A nanobody against tubulin-specific chaperone A

The target is tubulin-specific chaperone A from Schizosaccharomyces pombe.

Target sequence: MSNTVRSLVIKTNVVKRIIKDVELAHIDINEAEKRVQSKIDNGEDSAEIEHQKFVLKKHLEALPDALVRLRNATNDLESISSDSAYEGTPELEQANEYLEKAKEVIEKEQTNFPTNGYH

Starting nanobody, numbered sequentially along the chain: EVQLVESGGGVVQPGGSLRLSCAASGFPFGRRFTYWYRQAAGIERELIASIYRKGEVWYVDSVKGRFTISRDNSENTMYLQMNSLRAEDTGLYYCATDQKVGDTTTKVWGQGTLVTVSS

Co-folded model of the target and the binder:
């Protein structure tokens, strides 16, 4: 791998990892929601239920954080991928693939977690 | 094999302090919720504190402001600093962590360390 494309590969891999973090956050949220309900249904102690709600809250907080990081990493990758020195490289092709995937993820999540806006 | 060993229990006067330790083997702290529970005679175990990956902590109301959970990942050890101890804090103190077995999450327990608060 030449030094010319190394930054492109690094930033593509950052985007790829954050997309995975968003997927895992959704899995964690869903599992934590089910566990809160299960503990309520089973009549568990109030401290146990309260703690499981705290667990759910921690997972819910991770999703907006991952989306902010994804937006920033996507913008960074898009900015460097416009350099004509990368044209025709397989590294740019992969970068464009992950840019498209990342924009789809951001769009799907946007109605729930607006960036930089007032609430 | 996941193992937890508590230490630091003893006899102390009301208003006193104790520091409990929980040494772990077979897993690193810092990647899962880890817990302190206590059990007074004739009562079920009570969850009193937890700590999560980024040092996020949770306390049951009865110990807030008096107990501090902490962790040293390099020593693979969790601590419970107990200040302003009261007679009702007397009990057997356990550390615990979650363990996944297939699709099921269960808790792994230490054997406990006894804390007695008496004049």
């Amino acid at each position: 791998m030449s030094n010319t494309v190394r930054s492109l590969v690094i930033k593509t891999n950052v985007v790829k990892r954050i997309i995975k973090d968003v997927e895992l956050a959704h899995i964690d949220i869903n599992e934590a929601e089910k566990r809160v309900q299960s503990k309520i249904d089973n009549g568990e102690d109030s401290a146990e239920i309260e703690h499981q709600k705290f667990v759910l809250k921690k997972h819910l907080e991770a999703l907006p954080d991952a989306l902010v990081r994804l937006r920033n990493a996507t913008n960074d990758l898009e900015s460097i991928s416009s350099d004509s020195a990368y044209e025709g490289t397989p590294e740019l092709e992969q970068a464009n693939e992950y840019l498209e995937k990342a924009k789809e993820v951001i769009e799907k999540e946007q109605t729930n977690f607006p960036t930089n806006g007032y609430h | 094999e996941v193992q937890l060993v508590e230490s630091g229990g003893g006899v102390v006067q009301p208003g006193g302090s104790l520091r409990l330790s929980c040494a772990a083997s077979g897993f690193p702290f810092g990647r899962r919720f880890t817990y302190w529970y206590r059990q007074a005679a004739g009562i079920e175990r009570e969850l009193i504190a937890s700590i999560y990956r980024k040092g996020e902590v949770w306390y049951v109301d009865s110990v807030k402001g008096r107990f501090t959970i902490s962790r040293d990942n390099s020593e693979n050890t969790m601590y419970l600093q107990m200040n302003s101890l009261r007679a009702e804090d007397t009990g057997l103190y356990y550390c615990a962590t979650d363990q996944k077995v297939g699709d099921t999450t269960t808790k792994v327990w230490g054997q406990g360390t006894l804390v007695t608060v008496s004049s």

All structures and outcomes here are computed predictions, and none rests on measurement.

The first design carries V57T in CDR2, which is predicted to be neutral. Valine and threonine are similar in size and both only graze target F54, so the added hydroxyl probably has little to act on. The starting sequence remains the template, the best design so far, on which new mutations are made.

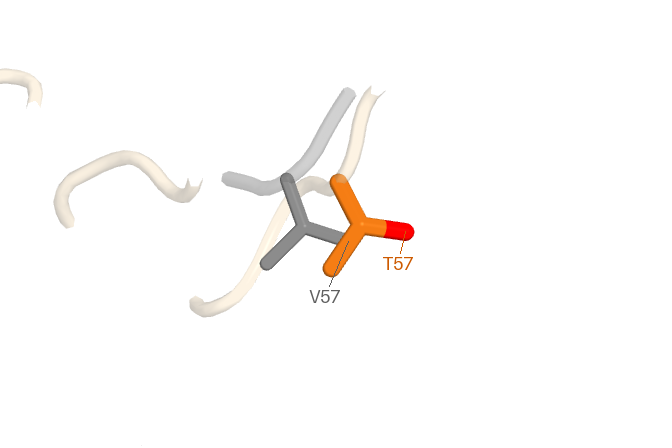
V57T, with the old side chain gray and the new one orange; target residues, blue in close-ups, are too distant to be drawn. In every panel, a dashed line is a polar contact in that particular model; the discussion ignores those that don't recur across predictions.

F33Y in CDR1 with W58M in CDR2 gives a far poorer predicted binder. In the template, binder F33 lies against target H51, F54 and V55, while binder W58 covers target A47, E50, H51 and F54. The mutant cannot be placed reliably on the target. A hydroxyl added beside nonpolar side chains and the loss of a broad ring are both plausible causes.

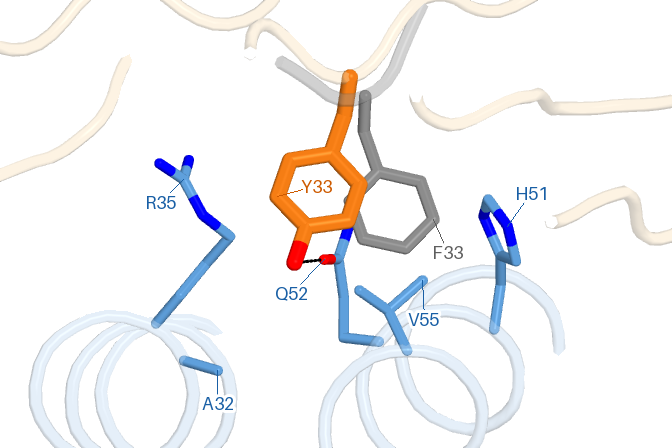
F33Y, with the old binder overlaid on the new pose, near target R35, H51 and V55.

Q99E in CDR3 leaves predicted affinity about the same. Neither side chain makes a lasting contact with the target, so the new charge has no evident partner. The mutation is not kept.

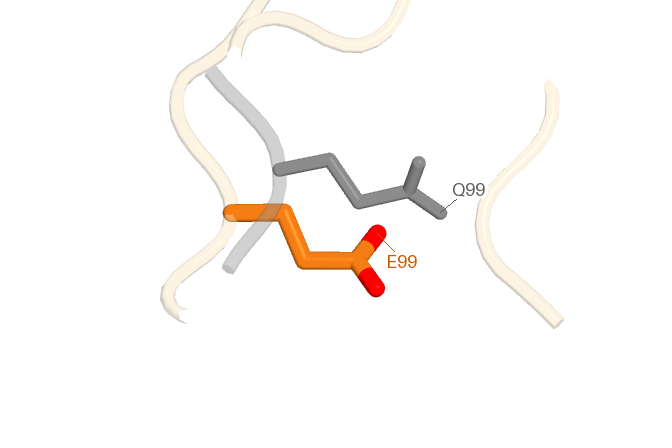
Q99E, with no target residue near enough to draw.

With F33H and the CDR3 mutation T105Y, predicted affinity increases. Binder H33 gives up the phenylalanine's contacts with target F54 and V55, but stays against target H51 and hydrogen-bonds to it, while binder Y52 picks up target V55. Binder Y105 rests against target R35, which threonine only brushed, and aromatic rings often pair well with arginine's flat guanidinium group. Either mutation could supply the gain, and both enter the template.

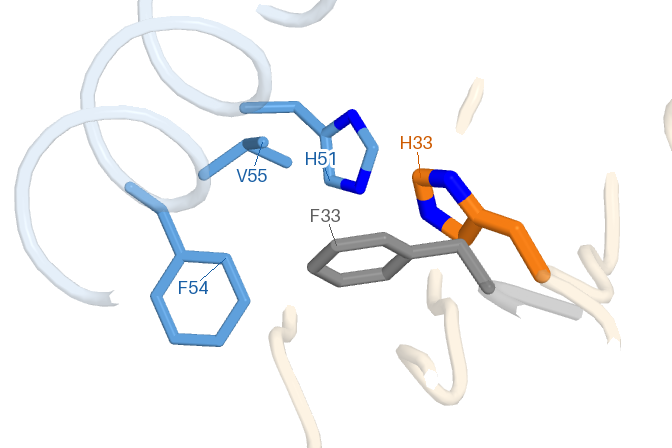
F33H beside target H51, F54 and V55.

The pair T104S and Y105T is predicted to be deleterious. Binder position 104 has no stable contact before or after, whereas the return to threonine at 105 removes the packing against target R35. Elsewhere, binder Y37 lets go of target E48 and binder H33 stops packing against target H51, though binder Y52 and V60 gain contacts. The lost tyrosine is a plausible cause, but its effect is not isolated.

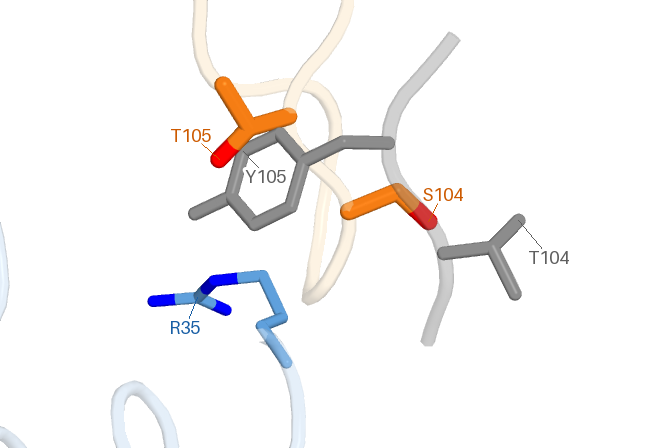
Y105T and T104S, shown with target R35.

Combining P28D, K54R and K100R makes little difference to predicted affinity. Binder position 28 stays out of contact, and binder R100 only skims target E31. Binder R54, unlike the lysine, reaches target A62 and forms a salt bridge with target D65. That attraction may be offset by binder E56 coming close to the like-charged target E61. The template is unchanged.

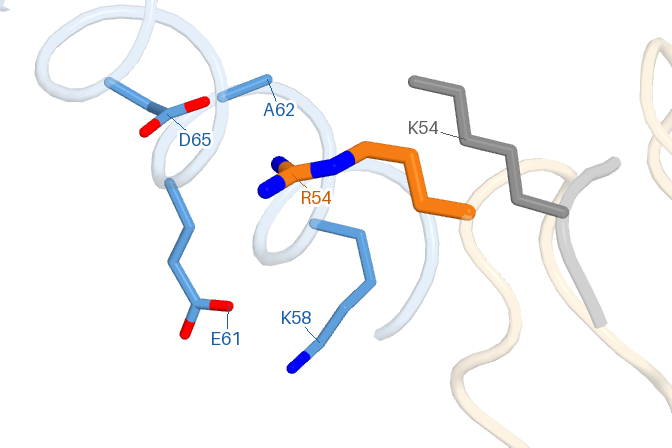
K54R with target K58, E61, A62 and D65.

R53Y with V57M is predicted to be neutral. Tyrosine at binder position 53 loses the arginine's salt bridge to target D28 and its contact with target H59, while methionine, like valine, hardly meets target F54. New salt bridges, from binder E56 to target K58 and binder D98 to target R35, may compensate. Neither mutation is carried forward.

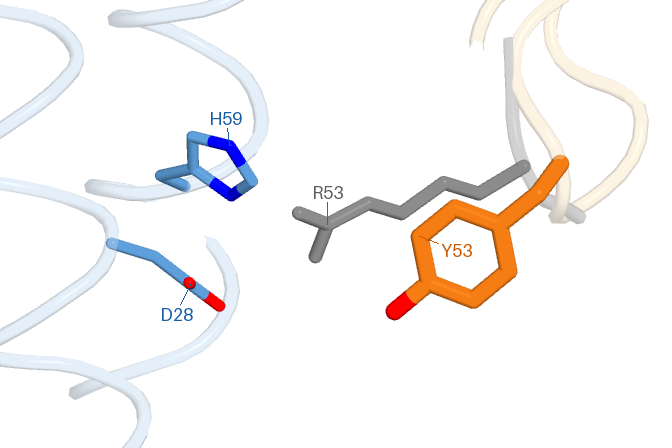
R53Y with target D28 and H59.

When H33N and R53Q are made together, predicted affinity decreases sharply. They replace the ring that hydrogen-bonds to target H51 and the charge that pairs with target D28, and no dependable model of the complex emerges. Since the preceding design tolerates losing binder R53, suspicion falls on the small, polar asparagine or on the combination.

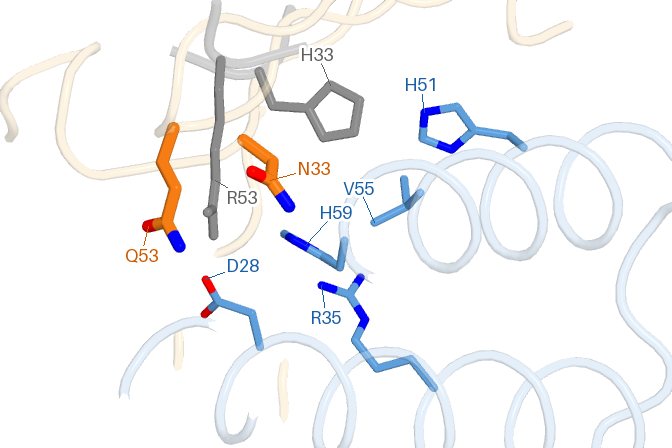
H33N and R53Q with target D28, H51, V55 and H59.

The design with R53N and W58D is a far poorer predicted binder, and its placement is too uncertain to assign contacts. Besides removing the salt-bridge partner of target D28, it replaces the tryptophan lying across target A47, E50, H51 and F54. A short carboxylate would be expected to cover this patch poorly and could repel target E50, although the two mutations are not separated.

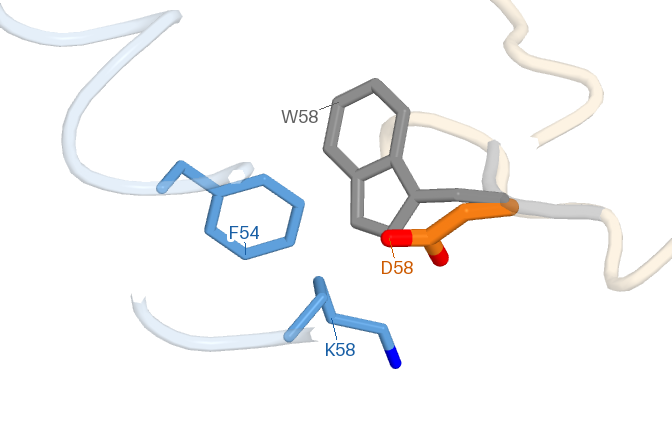
W58D, with the old binder overlaid on the new pose, near target F54 and K58.

V57L alone is predicted to be deleterious. Leucine has the same marginal contact with target F54 as valine, so the effect seems indirect. Binder H33 disengages from target H51 and binder Y37 stops packing against target E48, while binder Y52 gains target F54 and K58. Similar losses occur in neutral designs, so the contacts do not fully explain the result.

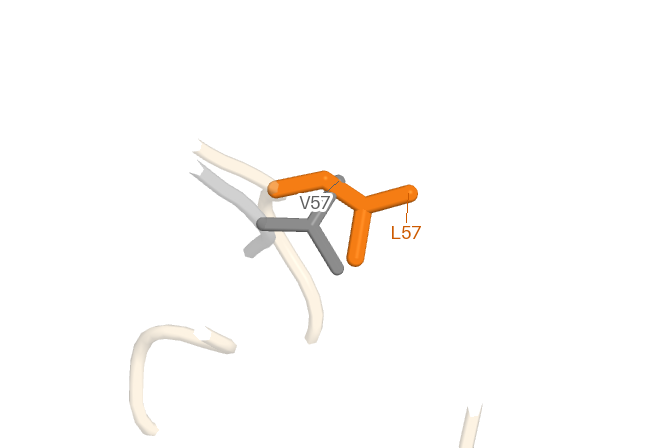
V57L, with no target residue within drawing distance.

R53Y, E56W and V57L together leave predicted affinity about level. Binder W56 keeps the glutamate's contacts with target F54 and K58 and extends to target H59, while binder L57 remains peripheral. Binder Y53 cannot form the salt bridge to target D28, but binder K54 takes it over, and binder D98 pairs with target R35. These gains may balance the cost of V57L. The template stays as it is.

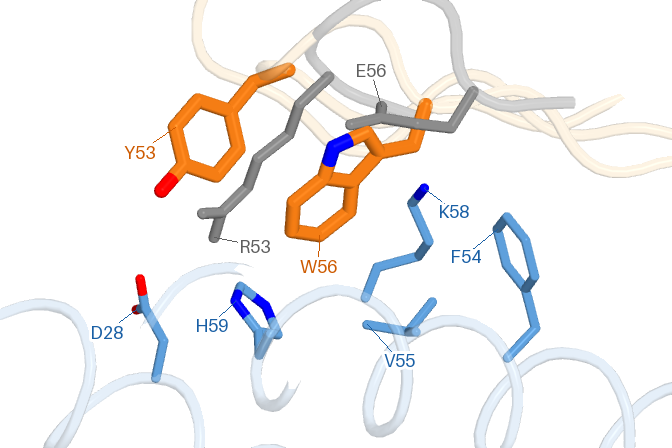
E56W and R53Y with target D28, F54, K58 and H59.

Y52F with V57T is predicted to be strongly deleterious, and yields no trustworthy bound structure. In the template, binder Y52 touches target V55 and H59 and hydrogen-bonds to the latter. V57T alone is neutral in the starting sequence, which points toward Y52F and its missing hydroxyl, though a joint effect in this template cannot be excluded.

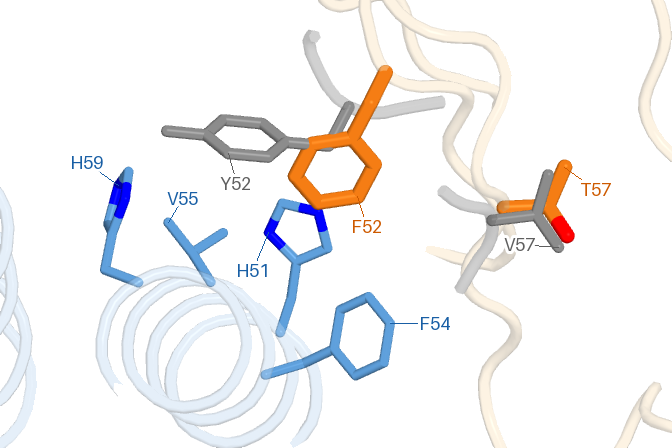
Y52F and V57T with target H51, F54, V55 and H59.

Predicted affinity decreases greatly with W58M and Y105E. These remove the rings that lie against the target's H51 and F54 patch and against target R35, and the new contacts cannot be modelled with confidence. Glutamate could in principle pair with that arginine, but no rescue is seen. Every design so far that replaces binder W58 fares very poorly, though each carries a second mutation.

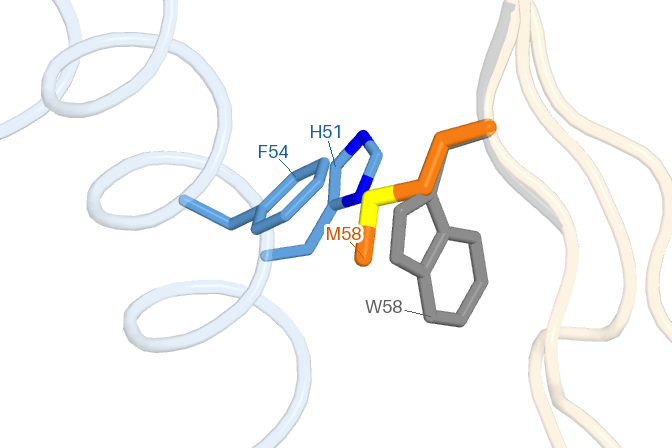
W58M, with the old binder overlaid on the new pose, near target H51 and F54.

Y52L, K54R and Y105T give a slightly better predicted binder. Binder L52 leaves target H59 and settles against target F54 and V55, a nonpolar pair that suits leucine. A hydroxyl at position 52 is therefore not indispensable, and its absence alone cannot explain the Y52F design. Binder R54 makes only glancing contact with target D28, and binder T105 releases target R35. Binder H33 also loses target H51, and binder R53 its bridge to target D28, so the contacts do not readily explain the gain. All three mutations pass into the template.

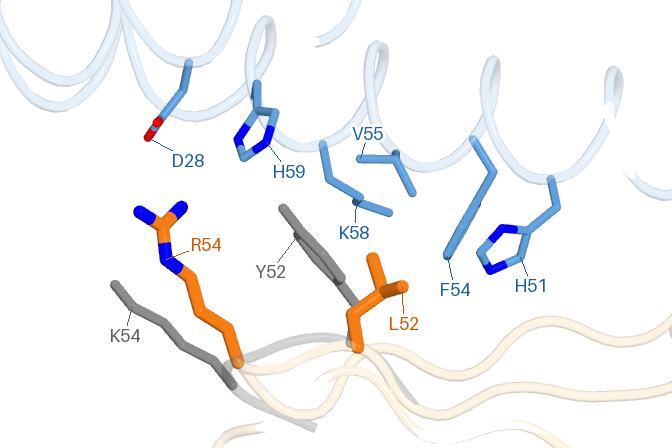
Y52L and K54R with target D28, F54, V55 and H59.

H33L with T34S is predicted to be slightly beneficial. Binder H33 has no persistent contact in this template, whereas leucine fits against target H51 and V55, plausibly restoring nonpolar cover there. Binder position 34 stays off the target, though an indirect contribution is possible. Binder R53 regains its bridge to target D28, binder Y35 and D98 make polar contacts with target R35, and binder W58 loses target A47. This design becomes the template.

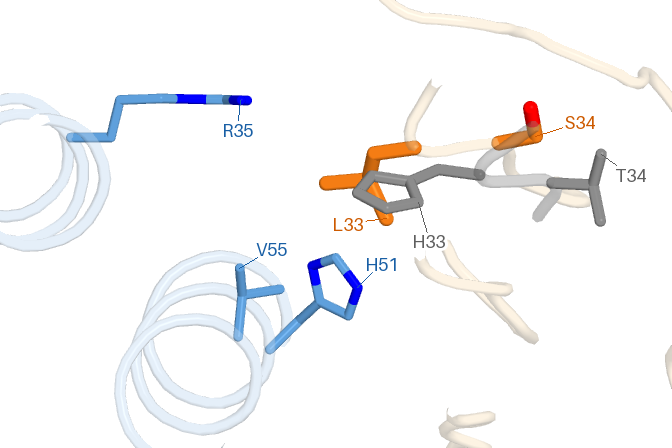
H33L and T34S with target R35, H51 and V55.

With the reversion L52Y, predicted affinity increases slightly. Leucine lies against target F54, V55 and K58; tyrosine keeps K58 and reaches target H59, adding packing and a hydrogen bond. Binder T105 also gains hydrogen bonds to target E31, while binder Y35 and Y37 lose theirs to target R35 and E48. This single mutation shows a modest preference for tyrosine here, perhaps because it offers both a ring and a polar tip. It is retained.

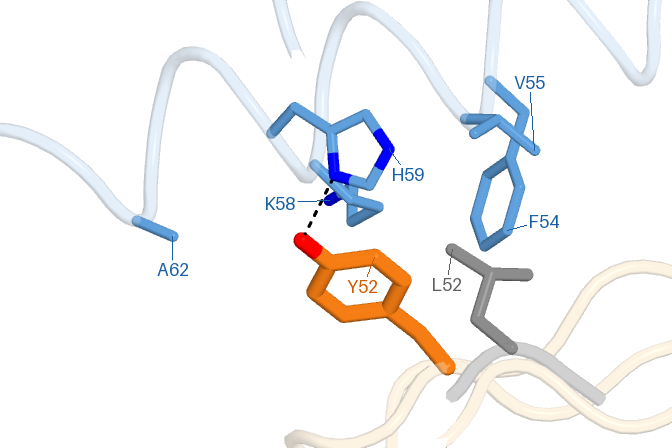
L52Y with target F54, V55, K58 and H59.

That design is the best overall. It is a far better predicted binder than the start, although its modelled interface is only moderately certain. With positions 52 and 105 restored, its net mutations are F33L, T34S and K54R.

Final sequence: EVQLVESGGGVVQPGGSLRLSCAASGFPFGRRLSYWYRQAAGIERELIASIYRRGEVWYVDSVKGRFTISRDNSENTMYLQMNSLRAEDTGLYYCATDQKVGDTTTKVWGQGTLVTVSS

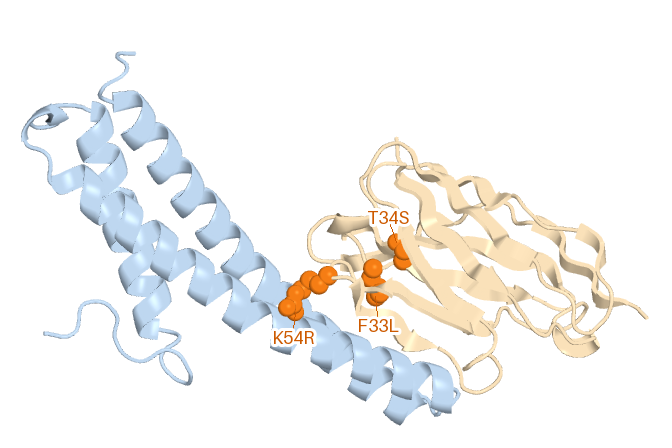
The final complex, with the target pale blue, the binder pale orange and side chains that differ from the start as orange spheres.

The predictions favor a binder that covers the target's helical patch of H51, F54 and V55 with aromatic and nonpolar side chains. Binder W58 appears central, supported by Y35 and L47 and by a hydrogen bond from binder S50 to target H51. Leucine at binder position 33 covers target V55, and phenylalanine and histidine are also accommodated. At binder position 52, tyrosine reaching target H59 is slightly preferred to leucine.

Around this core, the favored design meets acidic target residues with basic ones: binder R53 with target D28, binder R54 with target D65, and binder K100 with target D28 and E31. Individual salt bridges seem replaceable, and none is shown to raise predicted affinity alone. Binder position 105 can serve as a tyrosine against target R35 or as a threonine hydrogen-bonding to target E31.

The predictions argue against V57L on its own. They also disfavor methionine or aspartate at binder position 58, tyrosine or asparagine at 33, and phenylalanine at 52, with the caution that each of these appears only alongside another mutation.